# Designing a Minibinder for a Greasy Groove Ringed with Charge

The target is V-type proton ATPase subunit E from Archaea, part of the stalk that helps hold a rotary, membrane-bound enzyme together. The sequence used here may be one domain of it.

Target sequence: MSGASLEVKRAMLNARKELLDEVNEKAKEAVSQLPADKNLKVLKSVIEKNQANNSRISSNKKDEPVVRKLTKLTYSGEINCIGGVIIENENRTEYLDLRYETILKKVSERSLKQVSDILFG

The site poses a mixed chemical problem. Target helices offer oily side chains such as V107, I118 and L119, but lysines K26, K38 and K41 and acids E22 and E29 stand among them. A binder has to cover the oily part while giving the charges suitable partners.

The starting design is a 65-residue minibinder. Its helix 1 lays a largely hydrophobic face against the target, and its helix 2 brings many acidic residues.

Starting design: NFLSPEELSREEKKEKALDIILLWVFLFFSSTKKGGEGVESPEELSEEAKKEVEELVEEVDKRNQ

Computed backbone of the complex, before any changes:
């Protein structure tokens, strides 16, 4: 009985994790597939709010032309990401990781209670 | 809708959860604060921001079909 009860609890926890992973993966797909006009709005907002007192910016290859038009920061090179930017100051003592996947990771942590309440509540 | 109440609830729950996640994402993008530290809830977003998120979710769902 207790062995079967433990197995039921483990199966429930695994099912919950699987559903959370599914929803977070859908969010990643949504962000990675932003239409060009929405992607531009996001990049513009992120760059305008974070470029002050900084010197360098990096993005994926697809977004390089857009990023170069949006800022006077030195384009430091291509990075492998689904979207977003990395911004650095001149001495590289400050590093702003504003990649879409980094933001999604922070969001999954911050939203976990709300998402769990909605899914399992 | 022809889904049973329980099935509709599950699919609606997934969509609502996705909406919440994407609201948080756009809140982070819209924030002037690094890392979104000053934001407590997506419910603080305007109705216009919530509408934009819903449109993006629908657009992505169409592309994934």

Every structure and every binding outcome below is computed; none has been measured. Each trial alters the current lead, which at first is the starting design. A replacement is carried forward only if the altered design is predicted to bind better.

## Trial 1: F26Y

Problem: F26 lies in the oily stretch of the binder's helix 1. Can its ring take on a hydroxyl group?

Solution: F26Y is expected to reduce affinity, so F26 stays. In the current lead, F26 has no steady contact with the target, and the placement of Y26 is too uncertain to interpret. The added polarity may suit this oily stretch poorly, but the contacts don't settle the matter.

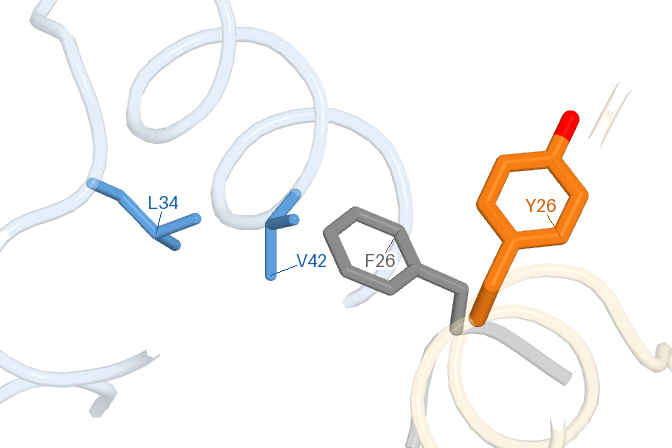
F26Y in close-up, with the old side chain in gray, the new one in orange and target residues L34 and V42 in blue. The close-ups each come from a single predicted structure, whose polar contacts are dashed; the text goes by what most predictions agree on, which may be fewer bonds.

## Trial 2: E15K

Problem: E15 is a charged residue near the start of the binder's helix 1. What happens if its negative charge becomes positive?

Solution: The modelled interaction gets stronger, and E15K joins the current lead. Neither E15 nor K15 steadily touches the target. The one recorded gain is elsewhere, where the binder's I21 now also packs against target N24. The contacts don't explain how a charge swap at position 15 would bring that about.

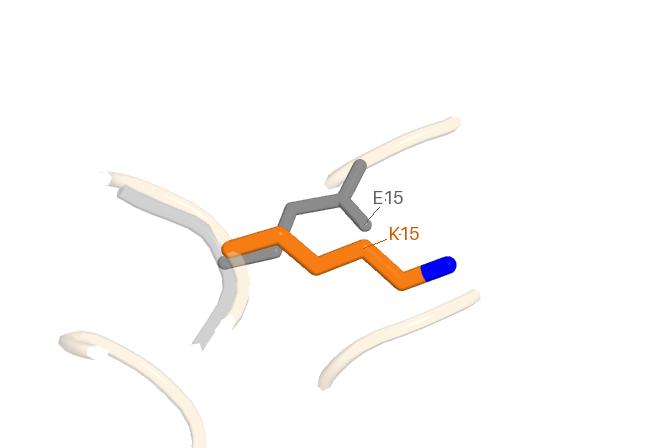
E15K in close-up, with no target residue near enough to be drawn.

## Trial 3: K16R

Problem: K16 is one turn of helix 1 before I20. Does it matter which positively charged side chain sits here?

Solution: K16R leaves predicted affinity about where it was, and the current lead keeps K16. Both side chains only brush target I118. Since the charge is the same and the contact equally light, a near-tie is unsurprising.

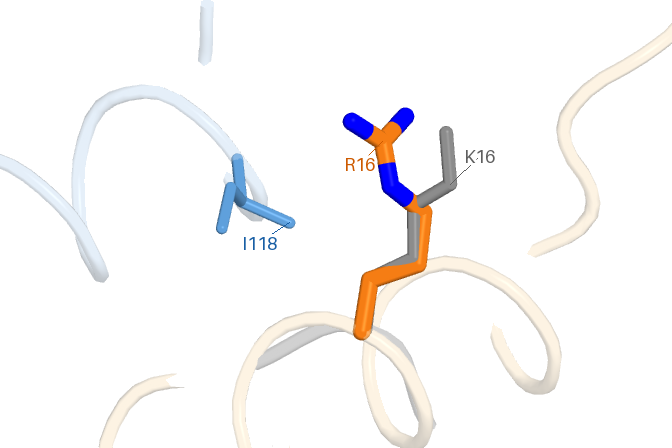
K16R in close-up beside target residue I118.

## Trial 4: K16M, V25A, E52W and E55T

Problem: Four replacements arrive together. K16M and V25A make helix 1 less charged and less bulky, while E52W and E55T remove two acids from helix 2. Can the binder absorb them all?

Solution: The combination is expected to reduce affinity greatly, and none of it is kept. Before the change, V25 packs against target V107, E52 forms a salt bridge with target K41, and E55 forms one with target K38. K16 makes only slight contact with I118. Afterward, none of the four new side chains has a reliable modelled position. Losing two acids that pair with lysines may contribute, but this trial can't divide the blame.

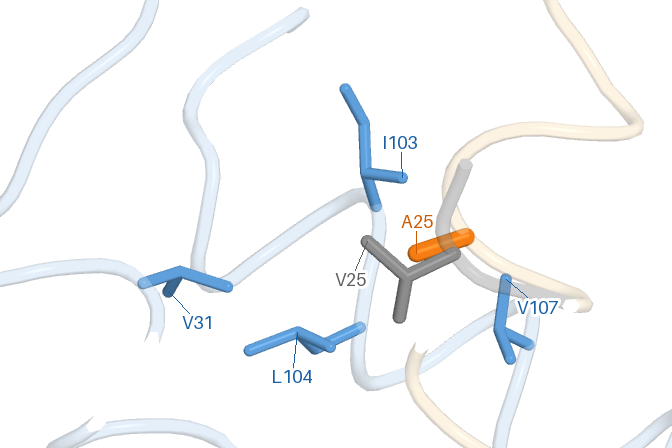
V25A, one of the four replacements, in close-up beside target residues V31, I103, L104 and V107.

## Trial 5: W24M

Problem: W24 sits midway along the binder's helix 1. Can flexible, oily methionine stand in for its large aromatic ring?

Solution: W24M is predicted to weaken binding severely, so W24 remains. The tryptophan packs against target V107, R110 and S111 and hydrogen-bonds to Q114. M24 keeps only V107. The binder's I21 also loses V23 and N24, while E59 gains contact with P35. Methionine is probably too small, and lacks the polar group, to replace what tryptophan does here.

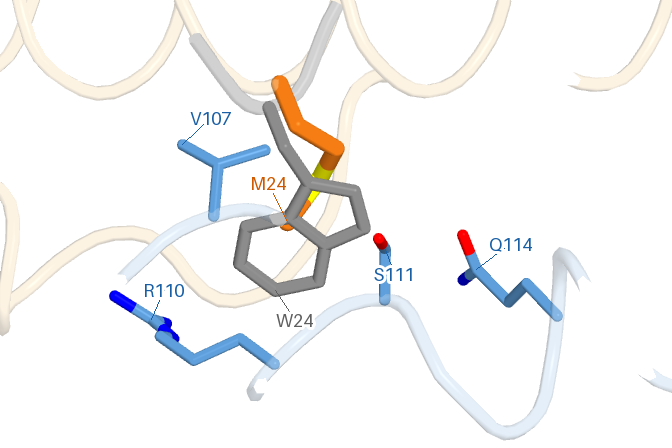
W24M in close-up beside target residues V107, R110, S111 and Q114.

## Trial 6: I21S

Problem: I21 is a branched, oily residue in the binder's helix 1. Would a small, polar serine do?

Solution: Again the modelled interaction becomes much weaker, and I21 stays. I21 packs against target V23, N24, A27 and V115, whereas S21 touches K26 instead. The whole binder also settles differently on the target, so this is more than a local swap. Serine likely offers too little oily surface to hold the original arrangement.

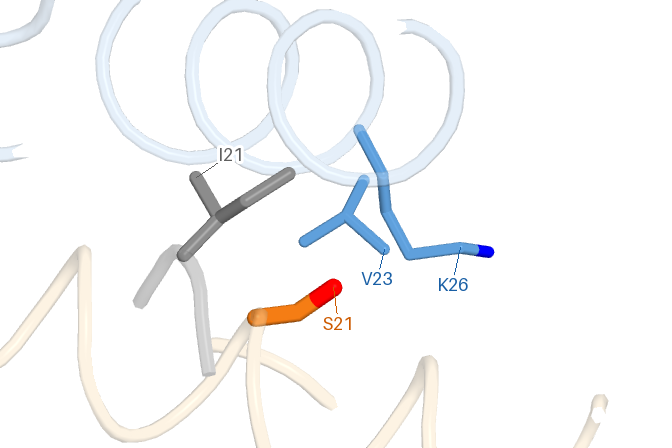
I21S in close-up, with the old binder laid onto the new pose, beside target residues V23 and K26.

## Trial 7: E52D

Problem: E52 is an acid on the binder's helix 2. What if the charge stays but the side chain gets shorter?

Solution: E52D is expected to enhance affinity and becomes part of the current lead. E52 forms a salt bridge with target K41. D52 keeps that bridge and also packs against K38. The shorter acid seems to suit this pair of lysines at least as well.

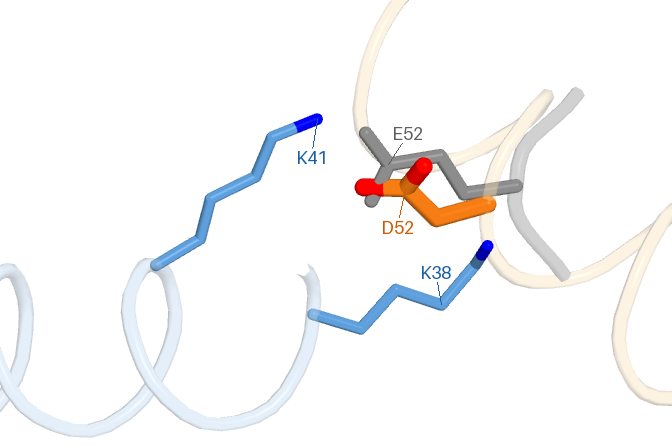
E52D in close-up beside target residues K38 and K41.

## Trial 8: V25Y

Problem: V25 follows W24 in the binder's helix 1. Would a larger aromatic residue make better use of the space?

Solution: Predicted affinity falls, and V25 is retained. V25 packs against target V107, while Y25 reaches V31, Y100, I103 and L104 instead. Elsewhere, the binder's T32 loses K49, and its K14 comes close to the like-charged K26. The larger side chain may cost more in its surroundings than its new contacts return.

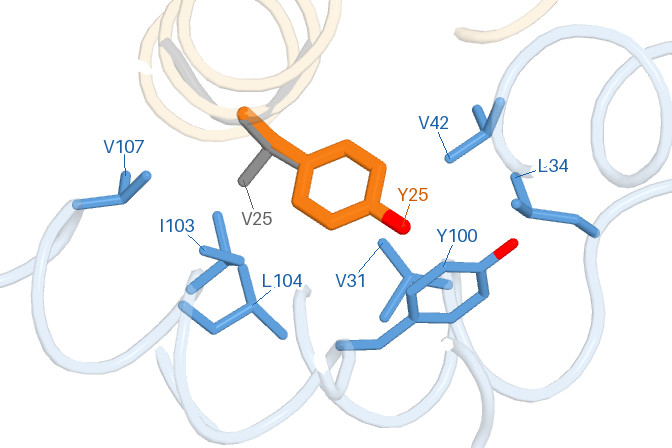
V25Y in close-up beside target residues V31, L34, V42, Y100, I103, L104 and V107.

## Trial 9: I21V

Problem: Position 21 returns, this time with a milder change. Can I21 lose a little bulk if it stays oily?

Solution: The prediction barely moves, and the current lead keeps I21. Of the isoleucine's contacts with target V23, N24, A27 and V115, valine retains only A27. The binder's A17 picks up V23 as K14 lets it go. Set beside I21S, this suggests that oily character matters more here than exact size.

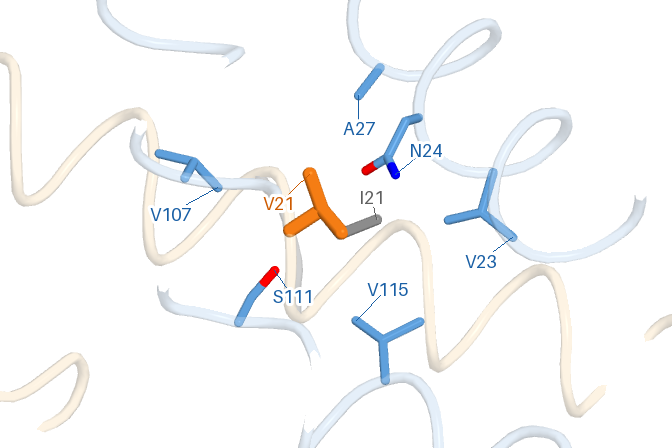
I21V in close-up beside target residues V23, N24, A27, V107, S111 and V115.

## Trial 10: E40S

Problem: E40 lies in the loop between the binder's helices. Is its negative charge needed?

Solution: E40S makes little predicted difference, so E40 stays in place. Neither side chain has a steady contact with the target. The neighboring V39 does lose a backbone hydrogen bond to target R110, yet the overall prediction hardly registers it.

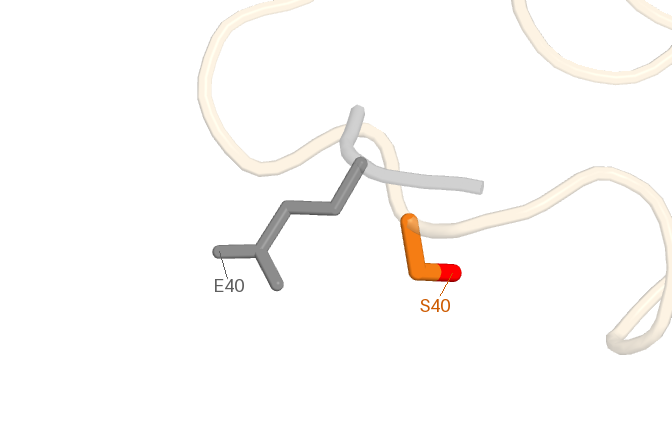
E40S in close-up, with no target residue near enough to be drawn.

## Trial 11: D52N

Problem: D52 now faces a change that nearly preserves its size but removes its charge. Which of the two matters?

Solution: D52N is expected to reduce affinity, and D52 holds its place. Both side chains pack against target K38, but only D52 forms the salt bridge with K41. The binder's K14 also ends up close to like-charged K26. Losing the negative charge beside K41 is the likeliest reason for the decline.

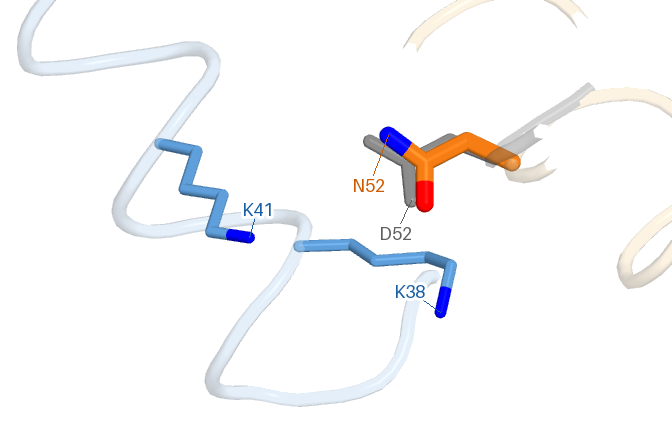
D52N in close-up beside target residues K38 and K41.

## Trial 12: F29M

Problem: F29 is near the end of the binder's helix 1. Can methionine replace this aromatic ring?

Solution: The modelled interaction gets weaker, so F29 is kept. F29 packs against target V42, V46, Y100 and I103, and its backbone hydrogen-bonds to S45. M29 loses V46 and that hydrogen bond, although the binder's F28 gains R110. The slimmer, non-aromatic side chain probably covers this oily patch less well.

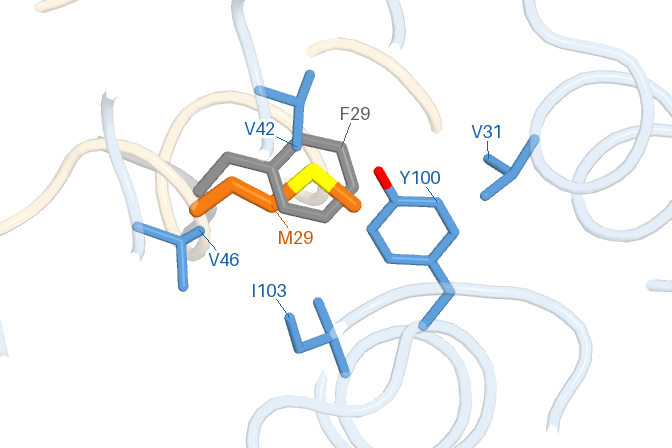
F29M in close-up beside target residues V31, V42, V46, Y100 and I103.

## Trial 13: E59K

Problem: E59 is another acid on helix 2. Can its charge be reversed?

Solution: E59K is predicted to bind less well, and E59 stays. The glutamate lightly touches target P35; the lysine lightly touches P35 and Q33. The binder's D52 even gains a salt bridge with K38. Contacts alone therefore don't account for the loss, though a positive charge may be unwelcome near a lysine-bearing surface.

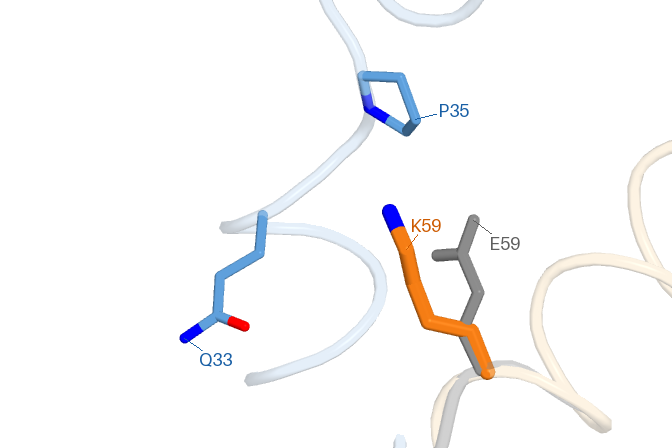
E59K in close-up beside target residues Q33 and P35.

## Trial 14: K13A, D19E, E54R and N64H

Problem: Four more replacements come as a set. K13A trims a charged side chain, D19E lengthens an acid, E54R reverses a charge, and N64H brings a ring to the end of helix 2. What is their joint effect?

Solution: Together they are expected to enhance affinity, and all four enter the current lead. At position 64, asparagine's hydrogen bond to target K26 gives way to histidine's packing on K26 and hydrogen bond to E29. The binder's V60 also packs against K26. On the other side of the ledger, A13 has a lighter hold on L119 than K13 did, and K14 sits close to like-charged K26. Positions 19 and 54 have no steady target contact before or after. N64H has the clearest new contacts, but no trial isolates its share.

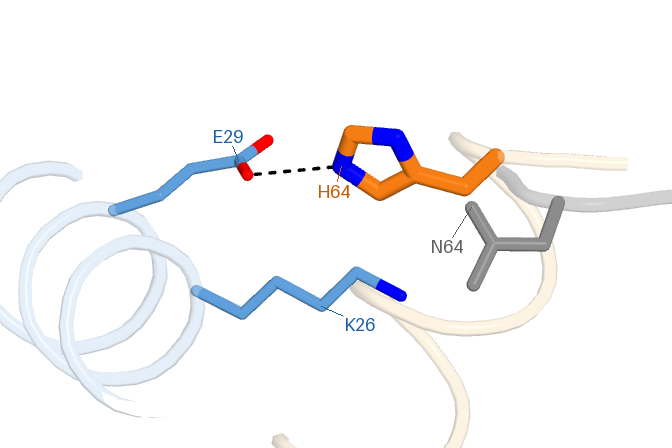
N64H, one of the four replacements, in close-up beside target residues K26 and E29.

## Trial 15: E40S

Problem: The same loop replacement is now tested on a changed lead. Does the new background alter its effect?

Solution: Predicted affinity is essentially unchanged once more, and E40 remains. Neither E40 nor S40 makes steady contact with the target, which fits a position that has little direct say in binding.

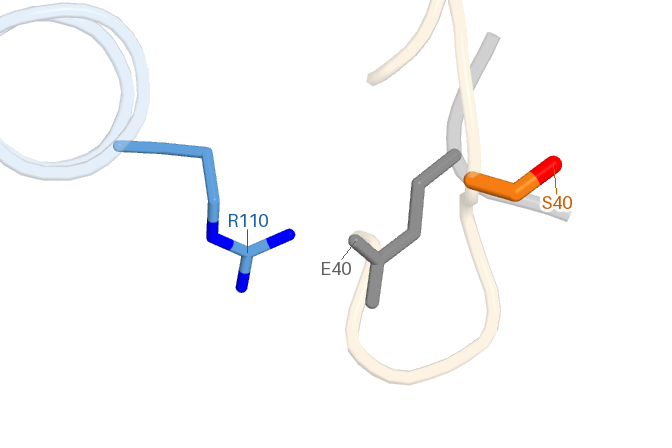
E40S in close-up on the later lead, beside target residue R110.

## Trial 16: S30N

Problem: S30 is near the end of the binder's helix 1. Could a larger polar side chain find a partner there?

Solution: It finds one, but S30N is predicted to bind about as well as before, so S30 stays. S30 lightly touches target S45 and K49, while N30 hydrogen-bonds to S45. One additional polar contact evidently doesn't shift the overall prediction here.

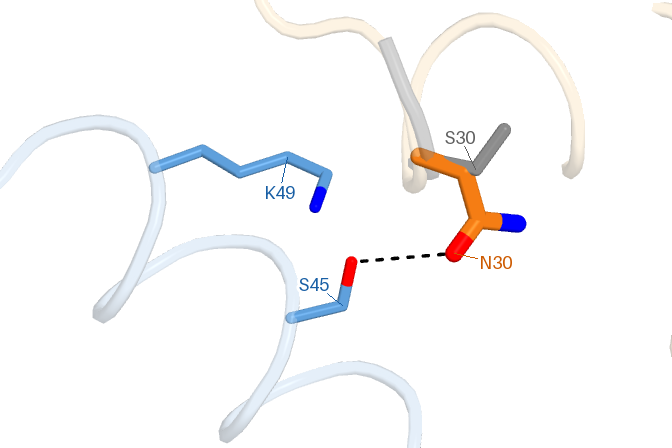
S30N in close-up beside target residues S45 and K49.

## The final design

The overall best is the lead formed in trial 14. It carries K13A, E15K, D19E, E52D, E54R and N64H, and it is predicted to bind far better than the starting design.

Final design: NFLSPEELSREEAKKKALEIILLWVFLFFSSTKKGGEGVESPEELSEEAKKDVRELVEEVDKRHQ

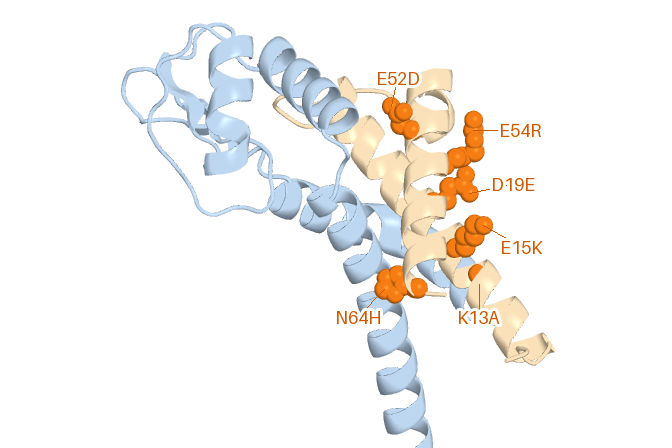
The whole final complex, with the target in pale blue, the binder in pale orange and the side chains that differ from the start as orange spheres.

## What this target wants from a binder

The predictions favor an oily, well-filled helix 1. Position 24 wants tryptophan rather than methionine, with its broad packing and its hydrogen bond to target Q114. Position 29 likewise favors phenylalanine over methionine. Position 21 needs an oily side chain: isoleucine and valine come out alike, while serine does badly. At 25, valine is favored over tyrosine, so more contacts don't guarantee a better prediction; alanine was tested only within a group. Position 26 favors phenylalanine over tyrosine, for reasons the contacts leave unclear.

Helix 2 should answer the target's lysines with acids. Position 52 shows this best: aspartate is favored over both glutamate and uncharged asparagine, and it pairs with K41. In the final model, E48 also pairs with K41 and E55 with K38, though neither has been tested alone. Position 59 favors glutamate over lysine. This isn't a ban on positive charge throughout the helix, since E54R belongs to a group that improved the prediction.

Some lessons stay tentative. Lysine is favored over glutamate at 15 without a visible reason, and H64 looks well placed between K26 and E29 but arrived with three other replacements. Positions 30 and 40 tolerate the changes tried, as does 16 when lysine becomes arginine. What the predictions advise against is putting polar serine at position 21, shrinking the aromatic residues at 24 and 29, or removing the negative charge that faces K41.